Q: The binder, an antibody Fv, covers a patch of helices and adjoining loops on a STAS/SEC14 domain-containing protein from Chloroflexota.

The target is: MKSRWVTHHGVPIFIADFSHRGSNVDEIAAECQAIRQELSGRPAHSVRSVSYVEGTLANEDIIHELLELVKVTNQYIEKRAVVGVSGYRRYLLYAFSKVVGELKFNVFDTLEEALDWLASPKGA

The starting binder is: VH: QLQLQESGPGLVKPSETLTLTCTVSGGSIDEIFAFWVWIRQPPGKGLEWIGHIFWGGFTDYNPSLKSRVTVSVDTSKNQFSLKLNSVAATDTALYYCARKPFTREKSAIDIWGQGTLVTVSS VL: QSALTQPASVSGSPGQSITISCTGTSSDIGVYNYVSWYQQHPGKAPELMIYKVSKRPSGVSDRFSGSKSGNTASLTISGLQAEDEADYYCSSGDIDDRIVFGGGTKLTVL

Structure prediction before any mutation:
């Protein structure tokens, strides 16, 4: 499991790490299962999370796995950041958000920028 | 059942702008996870991808044509369009519009229009 | 311009099996399972025969099958019939879903 908790400026933040998986949908599915277990049973809207997808292809099978994860886990998320999307993949992210419903998120170029925003009390 | 129909001029003069429209019926052009595609086929030759527009407005084009081509959507008319500037004889072709879904079940062009012949001639 | 290479023509007799190749690169066919095959009869629009390398749409005969190995995809038509005489195009996408077509293969049924 690459996904992990970090404490950034005193704030616990969950890194959902899907980075550098190429087209390996089985590794993505395994990570999704581990994340479901980690977040299950937490208070509603209590988790600040960054989805780190750099180096992973946005093919139809991977997008499906991520959609199923978000449908189950979004209830636990207070603030959401995304790192590793650019160009066309931003439009895939918007389509993803539309299908899921009221998905709110901010996109960042780097993990450090995302962590800074997630730790900010005014960045909600 | 979703159907596509091309419309536009059959004859265009060199250096002018070609505009083609594709009308979508039996479905919505605002389909999430869908590409709306333009393809052409010069007489006796193969298929050439011109460009497409994805849900939400993302456009992408064949690098060999990108300086002259624009694809756009009119959601209120359930149509998408091709604009090709500064046409030449080499732009004479049968032009197709098409749909390409982005889904687990299918990631290929599954619906083609009938095609419309455009001749570039003085 | 096409980055996918197909033979210009293939031929076979009724009842035989034939295979049409489509060779790309490690940047398209070698990486992605987005290979599709289209059949085009004269004067008609192309029709999807195979998608995602080996899947058939509803209504397409099981005589048509697809596969890939490395950077080469293959369309196989078994039990060749006169109606299979057509042009066949392979296509592949890339990470940005840009579409690349092969040059096309004319199948003649002898």
């Amino acid at each position: 499991m690459k996904s992990r908790w970090v404490t950034h400026h005193g704030v616990p933040i969950f890194i959902a790490d899907f980075s550098h998986r190429g087209s390996n949908v089985d590794e993505i599915a395994a990570e999704c299962q581990a994340i479901r277990q980690e977040l299950s049973g937490r208070p509603a809207h209590s988790v600040r999370s960054v989805s780190y997808v750099e180096g992973t292809l946005a093919n139809e099978d991977i997008i499906h796995e991520l959609l199923e994860l978000v449908k189950v886990t979004n209830q636990y998320i207070e603030k959401r950041a995304v790192v590793g999307v650019s160009g066309y993949r931003r439009y895939l992210l918007y389509a993803f958000s539309k299908v899921v419903g009221e998905l709110k998120f901010n996109v960042f170029d780097t993990l450090e920028e995302a962590l800074d925003w997630l730790a900010s009390p005014k960045g909600a | 059942q979703l159907q596509l129909q091309e419309s536009g001029p059959g004859l265009v003069k060199p250096s002018e702008t070609l505009t083609l429209t594709c009308t979508v019926s039996g479905g919505s052009i605002d389909e999430i996870f869908a590409f709306w595609v333009w393809i052409r086929q010069p007489p006796g030759k193969g298929l050439e991808w011109i460009g497409h527009i994805f849900w939400g407005g993302f456009t992408d084009y064949n690098p060999s044509l990108k300086s002259r081509v624009t694809v756009s959507v009119d959601t209120s008319k359930n149509q998408f369009s091709l604009k090709l500037n500064s046409v030449a004889a080499t732009d004479t072709a049968l032009y197709y519009c098409a749909r390409k879904p982005f889904t687990r079940e299918k990631s290929a062009i599954d619906i083609w229009g009938q095609g419309t012949l455009v001749t570039v001639s003085s | 311009q096409s980055a996918l290479t197909q033979p210009a023509s293939v031929s076979g007799s009724p009842g035989q099996s034939i295979t049409i190749s489509c060779t790309g690169t490690s940047s398209d066919i070698g990486v992605y399972n987005y290979v599709s095959w289209y059949q085009q009869h004269p004067g008609k629009a192309p029709e999807l025969m195979i998608y995602k390398v080996s899947k058939r749409p509803s209504g397409v005969s099981d005589r048509f099958s697809g596969s890939k190995s490395g950077n080469t995809a293959s369309l196989t038509i078994s039990g060749l019939q006169a109606e299979d005489e057509a042009d066949y195009y392979c296509s592949s996408g890339d990470i940005d879903d840009r579409i690349v077509f092969g040059g096309g293969t004319k199948l003649t049924v002898l």

What does that patch look like?

A: One side offers the aromatic and nonpolar Y88, Y91, L92, A95 and V99, along with K98. The other is more polar, with N59, E60, D61 and H64. Target residues have no prefix, while binder residues carry H: or L: for the heavy or light chain, each numbered sequentially. Every structure and outcome here is computed, not measured.

Q: Each mutant is built on the best design so far, called the reference. Does H:I32V reduce affinity for the target?

A: No, it is predicted to raise it, and the mutant becomes the reference. In CDR-H1, isoleucine lies against A95, K98 and V99, while the shorter valine keeps A95 and K98. Nearby, H:F33 trades I63 for F96, and H:F54 loses A95. The smaller side chain may let the loop settle differently on the helix.

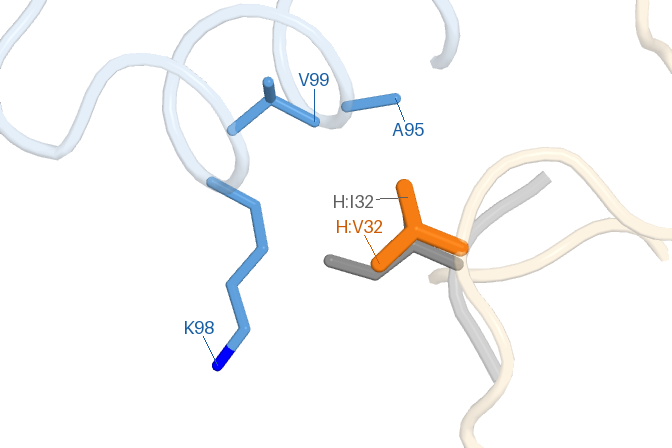
H:I32V is shown beside A95, K98 and V99, with the old side chain gray, the new one orange and target residues blue. Throughout, dashed lines are the polar contacts of just the one model drawn; the text counts only contacts that most of the models share.

Q: Is H:F58Y + L:G93R affinity-enhancing, affinity-reducing or neutral?

A: Affinity-enhancing, as modelled, so both mutations carry forward. In CDR-H2, H:Y58 keeps the ring's packing against Y88 and Y91 and adds G87. In CDR-L3, a glycine with no steady contact becomes an arginine that forms a salt bridge with E60, although H:R104 loses contact with D61 and E65. The new charge pair is a plausible cause, but this mutant cannot separate the two mutations.

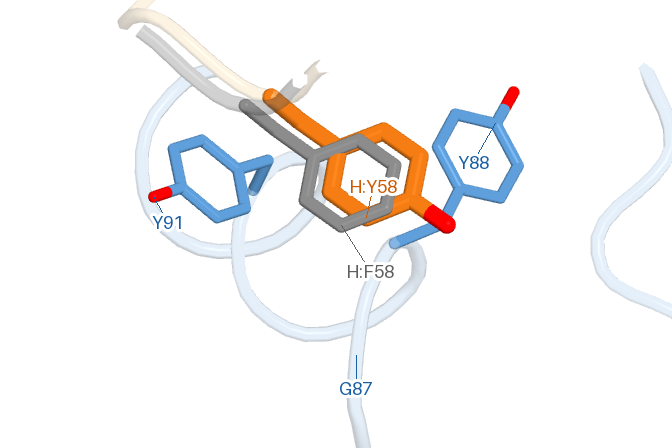
H:F58Y is shown with G87, Y88 and Y91.

Q: How does H:F102E + L:Y34F change binding?

A: It sharply erodes predicted binding. In CDR-H3, H:F102 rests against N59, E60, I63 and L92. With glutamate there, the binder shifts, and H:E102 touches N59 and hydrogen-bonds to Y88 and, backbone to backbone, E60. In CDR-L1, L:F34 loses the tyrosine's hydrogen bonds to N59 and D61 and moves to S23 and L57. CDR-H1 also slips off A95. Either an acid near E60 or the missing hydroxyl could be responsible.

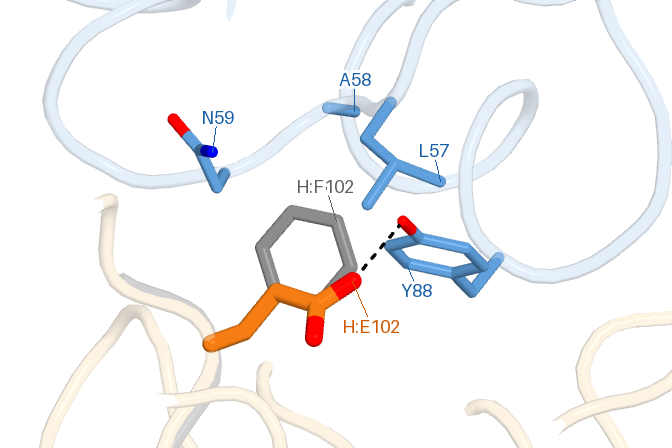
H:F102E is shown with L57, A58, N59 and Y88, the old binder overlaid on the new pose.

Q: Could you check whether H:F102R gives the target a stronger partner than the reference?

A: Yes, a stronger one by prediction, and it becomes the reference. Arginine gives up the ring's contacts with N59 and I63 but still lies along E60 and L92. It adds a salt bridge to E60 and hydrogen bonds to Y88 and the A58 backbone. L:Y34 also redirects its hydrogen bonds to E60. A long, positively tipped side chain seems to suit this border between nonpolar and acidic surface.

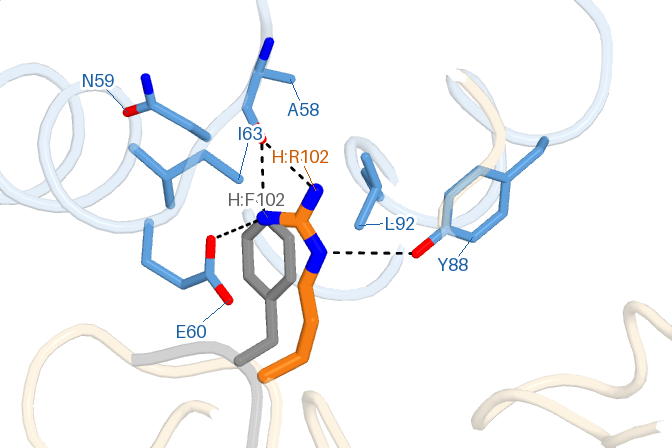
H:F102R is shown among A58, N59, E60, I63, Y88 and L92.

Q: Does L:D96E reduce affinity?

A: No, computed affinity stays about the same, and the reference stands. Both acids only graze Y88 from CDR-L3, so the extra length appears to offer nothing.

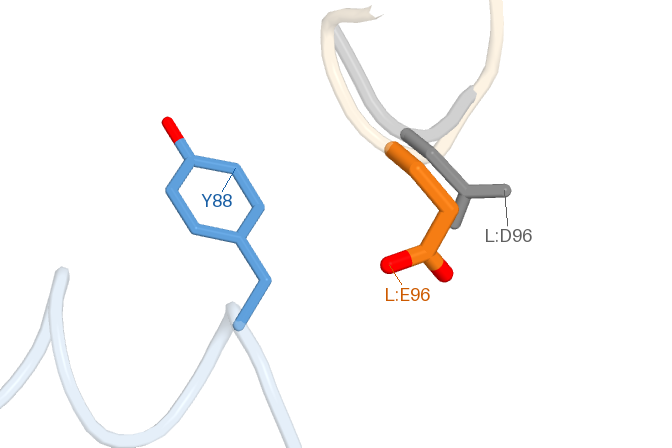
L:D96E is shown near Y88.

Q: How would you classify H:W55D?

A: As affinity-reducing in the prediction. This CDR-H2 tryptophan covers Y94, A95 and K98, whereas aspartate makes only a salt bridge with K98. That pairing, even with a new hydrogen bond from H:S107 to E60, apparently cannot replace the broad ring's packing.

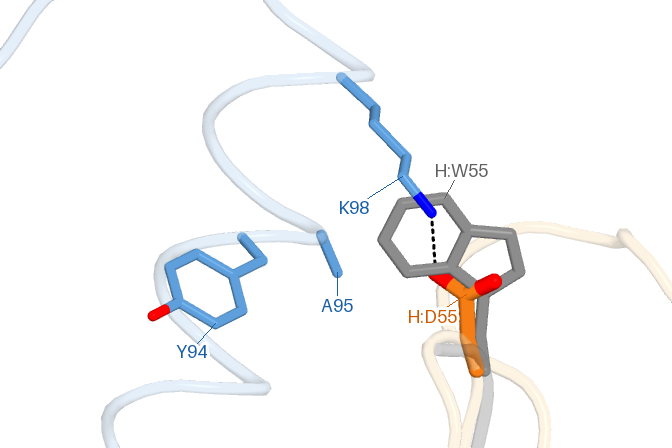
H:W55D is shown with Y94, A95 and K98.

Q: What does L:D96W do to binding?

A: It is expected to weaken it severely. The aspartate hardly reaches Y88, yet with tryptophan the binder cannot be placed reliably on the target. The large indole may be hard to accommodate, but there are no dependable contacts to show why.

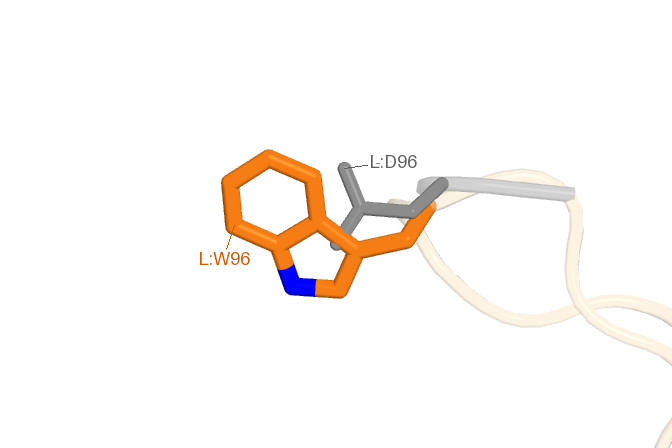
L:D96W is overlaid on the reference pose, with no target residue close enough to draw.

Q: Does H:G57L make a stronger partner?

A: No, a far weaker one in the model. The CDR-H2 glycine just brushes Y91, while leucine packs against it, and H:R104 loses D61. These contacts do not explain so large a drop. Perhaps the loop needs a backbone shape that glycine adopts more easily.

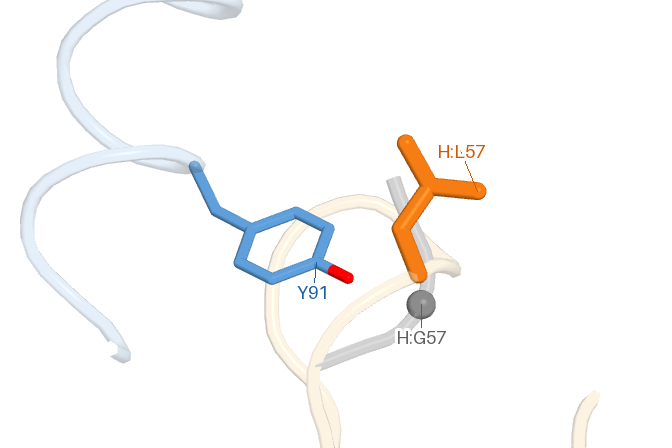
H:G57L is shown beside Y91.

Q: Does H:R104Y lower affinity?

A: Yes, predicted affinity falls steeply. This CDR-H3 arginine lies against E60, D61 and H64 and hydrogen-bonds to H64. Tyrosine touches E60, H64 and F96 but loses D61 and that bond. H:R102 also loses its packing on E60 and its bond to Y88. A neutral ring probably suits this acidic stretch less well and unsettles the loop.

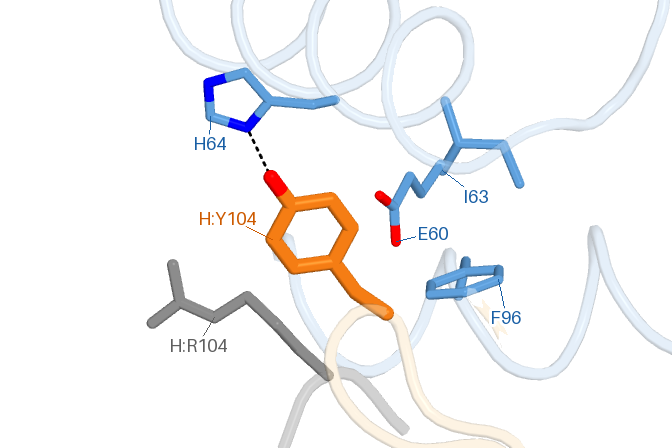
H:R104Y is shown with E60, I63, H64 and F96, the old binder overlaid on the new pose.

Q: Is L:D96Y enhancing, reducing or neutral?

A: Neutral by prediction, so it is not kept. Tyrosine skims Y88 much as aspartate does. The position therefore seems not to need a charge, and an aromatic ring alone cannot explain the tryptophan result.

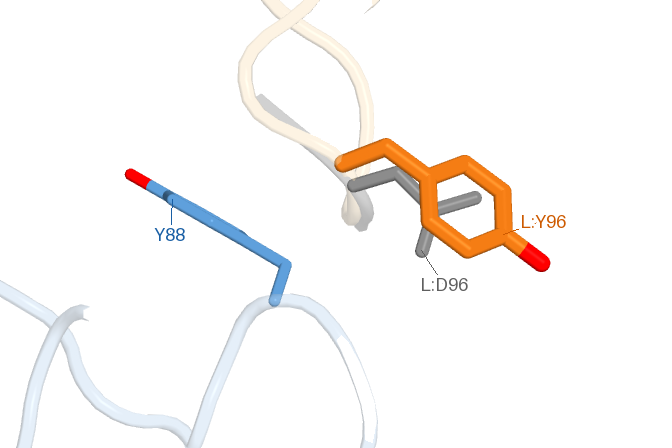
L:D96Y is shown near Y88.

Q: Briefly, how does H:W55V + H:R104S affect binding?

A: It greatly erodes modelled binding, and no reliable arrangement of the complex emerges. The mutations remove the ring covering Y94, A95 and K98 and the arginine reaching E60, D61 and H64. Shortening side chains on both sides of the patch probably leaves too little support, though the share of each is unknown.

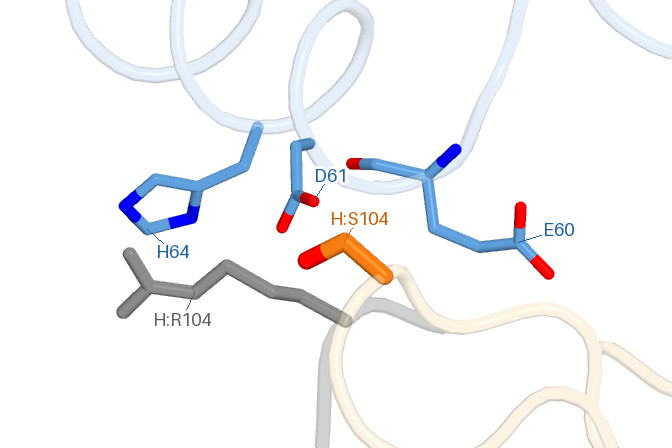
H:R104S is overlaid on the reference pose beside E60, D61 and H64.

Q: Would H:Y58F give the target a stronger partner?

A: No, a roughly equivalent one as computed, and tyrosine stays. Either ring sits against Y88 and Y91, so the hydroxyl looks dispensable. This reversal suggests that L:G93R supplies the gain in H:F58Y + L:G93R.

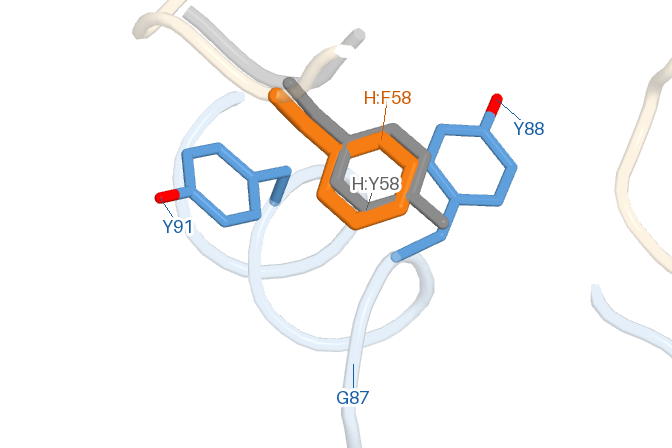
H:Y58F is shown with G87, Y88 and Y91.

Q: Does L:D97S cost the binder affinity?

A: Yes, the predicted cost is large. This CDR-L3 aspartate packs against Y88 and hydrogen-bonds to it, while the serine mutant has no trustworthy placement. Serine can also hydrogen-bond, but it may lack the reach or charge needed here.

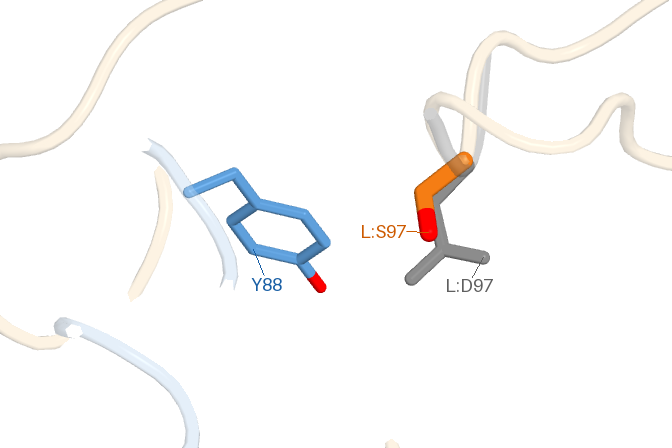
L:D97S is overlaid on the reference pose next to Y88.

Q: Which class does L:R93L fall into?

A: Strongly affinity-reducing, according to the model. The salt bridge to E60 disappears, and leucine finds no lasting contact. H:R102 loses its own salt bridge to E60 too, which suggests that the two arginines engage this acid as a unit.

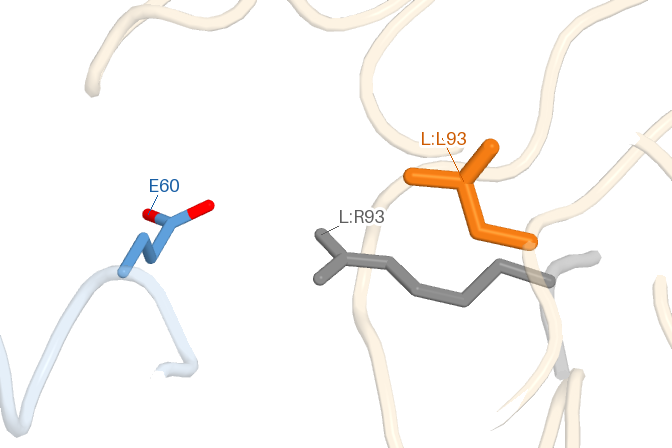
L:R93L is shown with E60.

Q: How does L:Y34S change binding?

A: It is predicted to weaken it greatly. Tyrosine rests on N59 and E60 and hydrogen-bonds to both the side chain and backbone of E60. Serine makes no steady contact, and the salt bridge from L:K52 in CDR-L2 to D61 is lost as well. A hydroxyl seems to be of little use without the ring to carry it to the target.

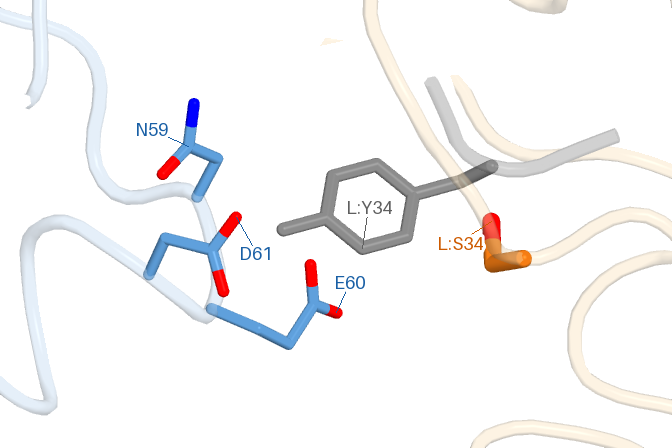
L:Y34S is shown with N59, E60 and D61.

Q: Could you check whether L:Y32G makes a stronger partner?

A: No, about an equal one in the prediction, so the reference is unchanged. This CDR-L1 tyrosine leans on L57, while glycine scarcely meets S23 and L57. L:Y34 moves its hydrogen bonding from E60 to D61, and H:S107 gains contact with E60. The ring's packing appears to be minor, or offset by these adjustments.

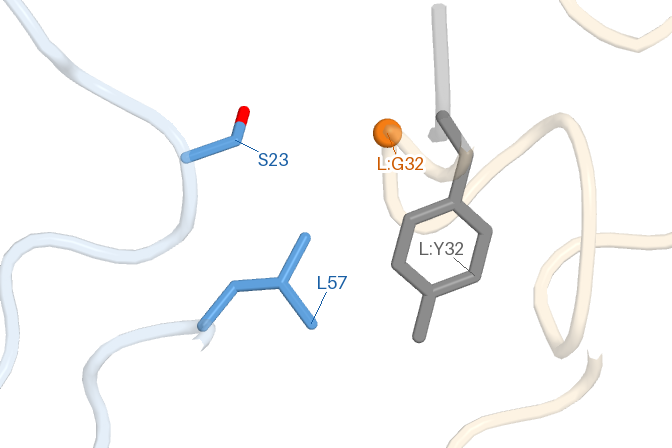
L:Y32G is shown near S23 and L57.

Q: Does H:F54Y reduce affinity?

A: Yes, computed affinity drops sharply. Both rings contact Y88, Y91, L92 and A95 from CDR-H2, so the direct contacts do not explain it. However, H:F33 loses I63 and L92, and H:R102 loses its hydrogen bond to Y88. The added hydroxyl may crowd a closely packed site and displace its neighbours.

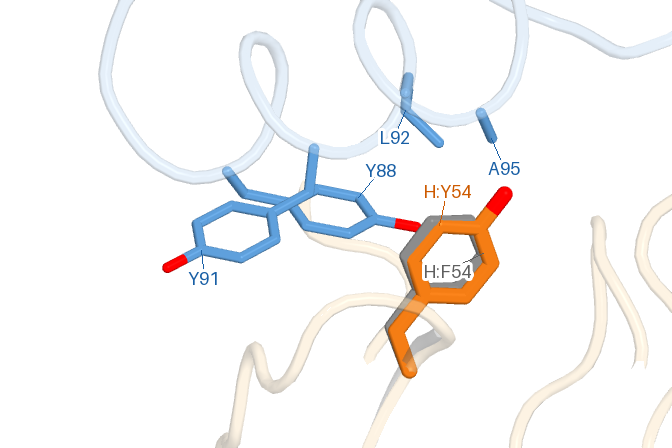
H:F54Y is shown among Y88, Y91, L92 and A95.

Q: Which design ranks highest overall?

A: The one carrying H:I32V + H:F58Y + H:F102R + L:G93R. It is predicted to bind far better than the starting binder, with a confidently modelled interface.

Its sequence is: VH: QLQLQESGPGLVKPSETLTLTCTVSGGSIDEVFAFWVWIRQPPGKGLEWIGHIFWGGYTDYNPSLKSRVTVSVDTSKNQFSLKLNSVAATDTALYYCARKPRTREKSAIDIWGQGTLVTVSS VL: QSALTQPASVSGSPGQSITISCTGTSSDIGVYNYVSWYQQHPGKAPELMIYKVSKRPSGVSDRFSGSKSGNTASLTISGLQAEDEADYYCSSRDIDDRIVFGGGTKLTVL

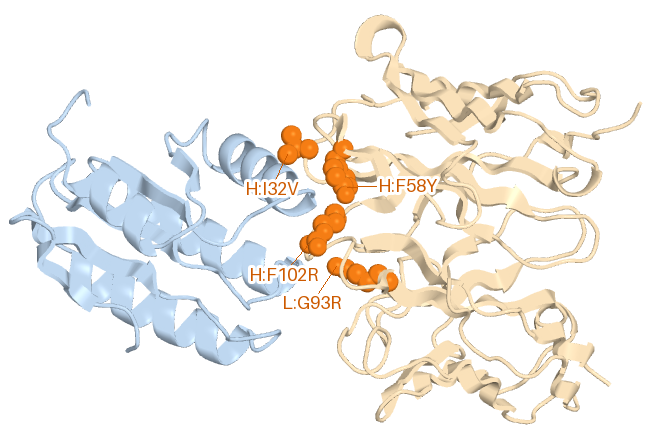
The whole final complex is shown with the target pale blue, the binder pale orange and side chains that differ from the start as orange spheres.

Q: What does this target want from a binder?

A: On the acidic side, the predictions favor arginines at L:93 and H:102 to pair with E60, and another at H:104 to reach D61 and H64. They also favor tyrosine at L:34 for hydrogen bonding, alongside the salt bridge from L:K52 to D61.

On the nonpolar side, they favor phenylalanine at H:54, tryptophan at H:55 and valine over isoleucine at H:32, next to the broad packing of H:F33. Either phenylalanine or tyrosine serves at H:58. Glycine is preferred at H:57, and aspartate at L:97 to hydrogen-bond with Y88. L:32 can lose its ring, and L:96 accepts glutamate or tyrosine, though not tryptophan.

The predictions argue against removing positive charge around E60, shortening H:W55 or L:Y34, and adding bulk at H:54 or H:57.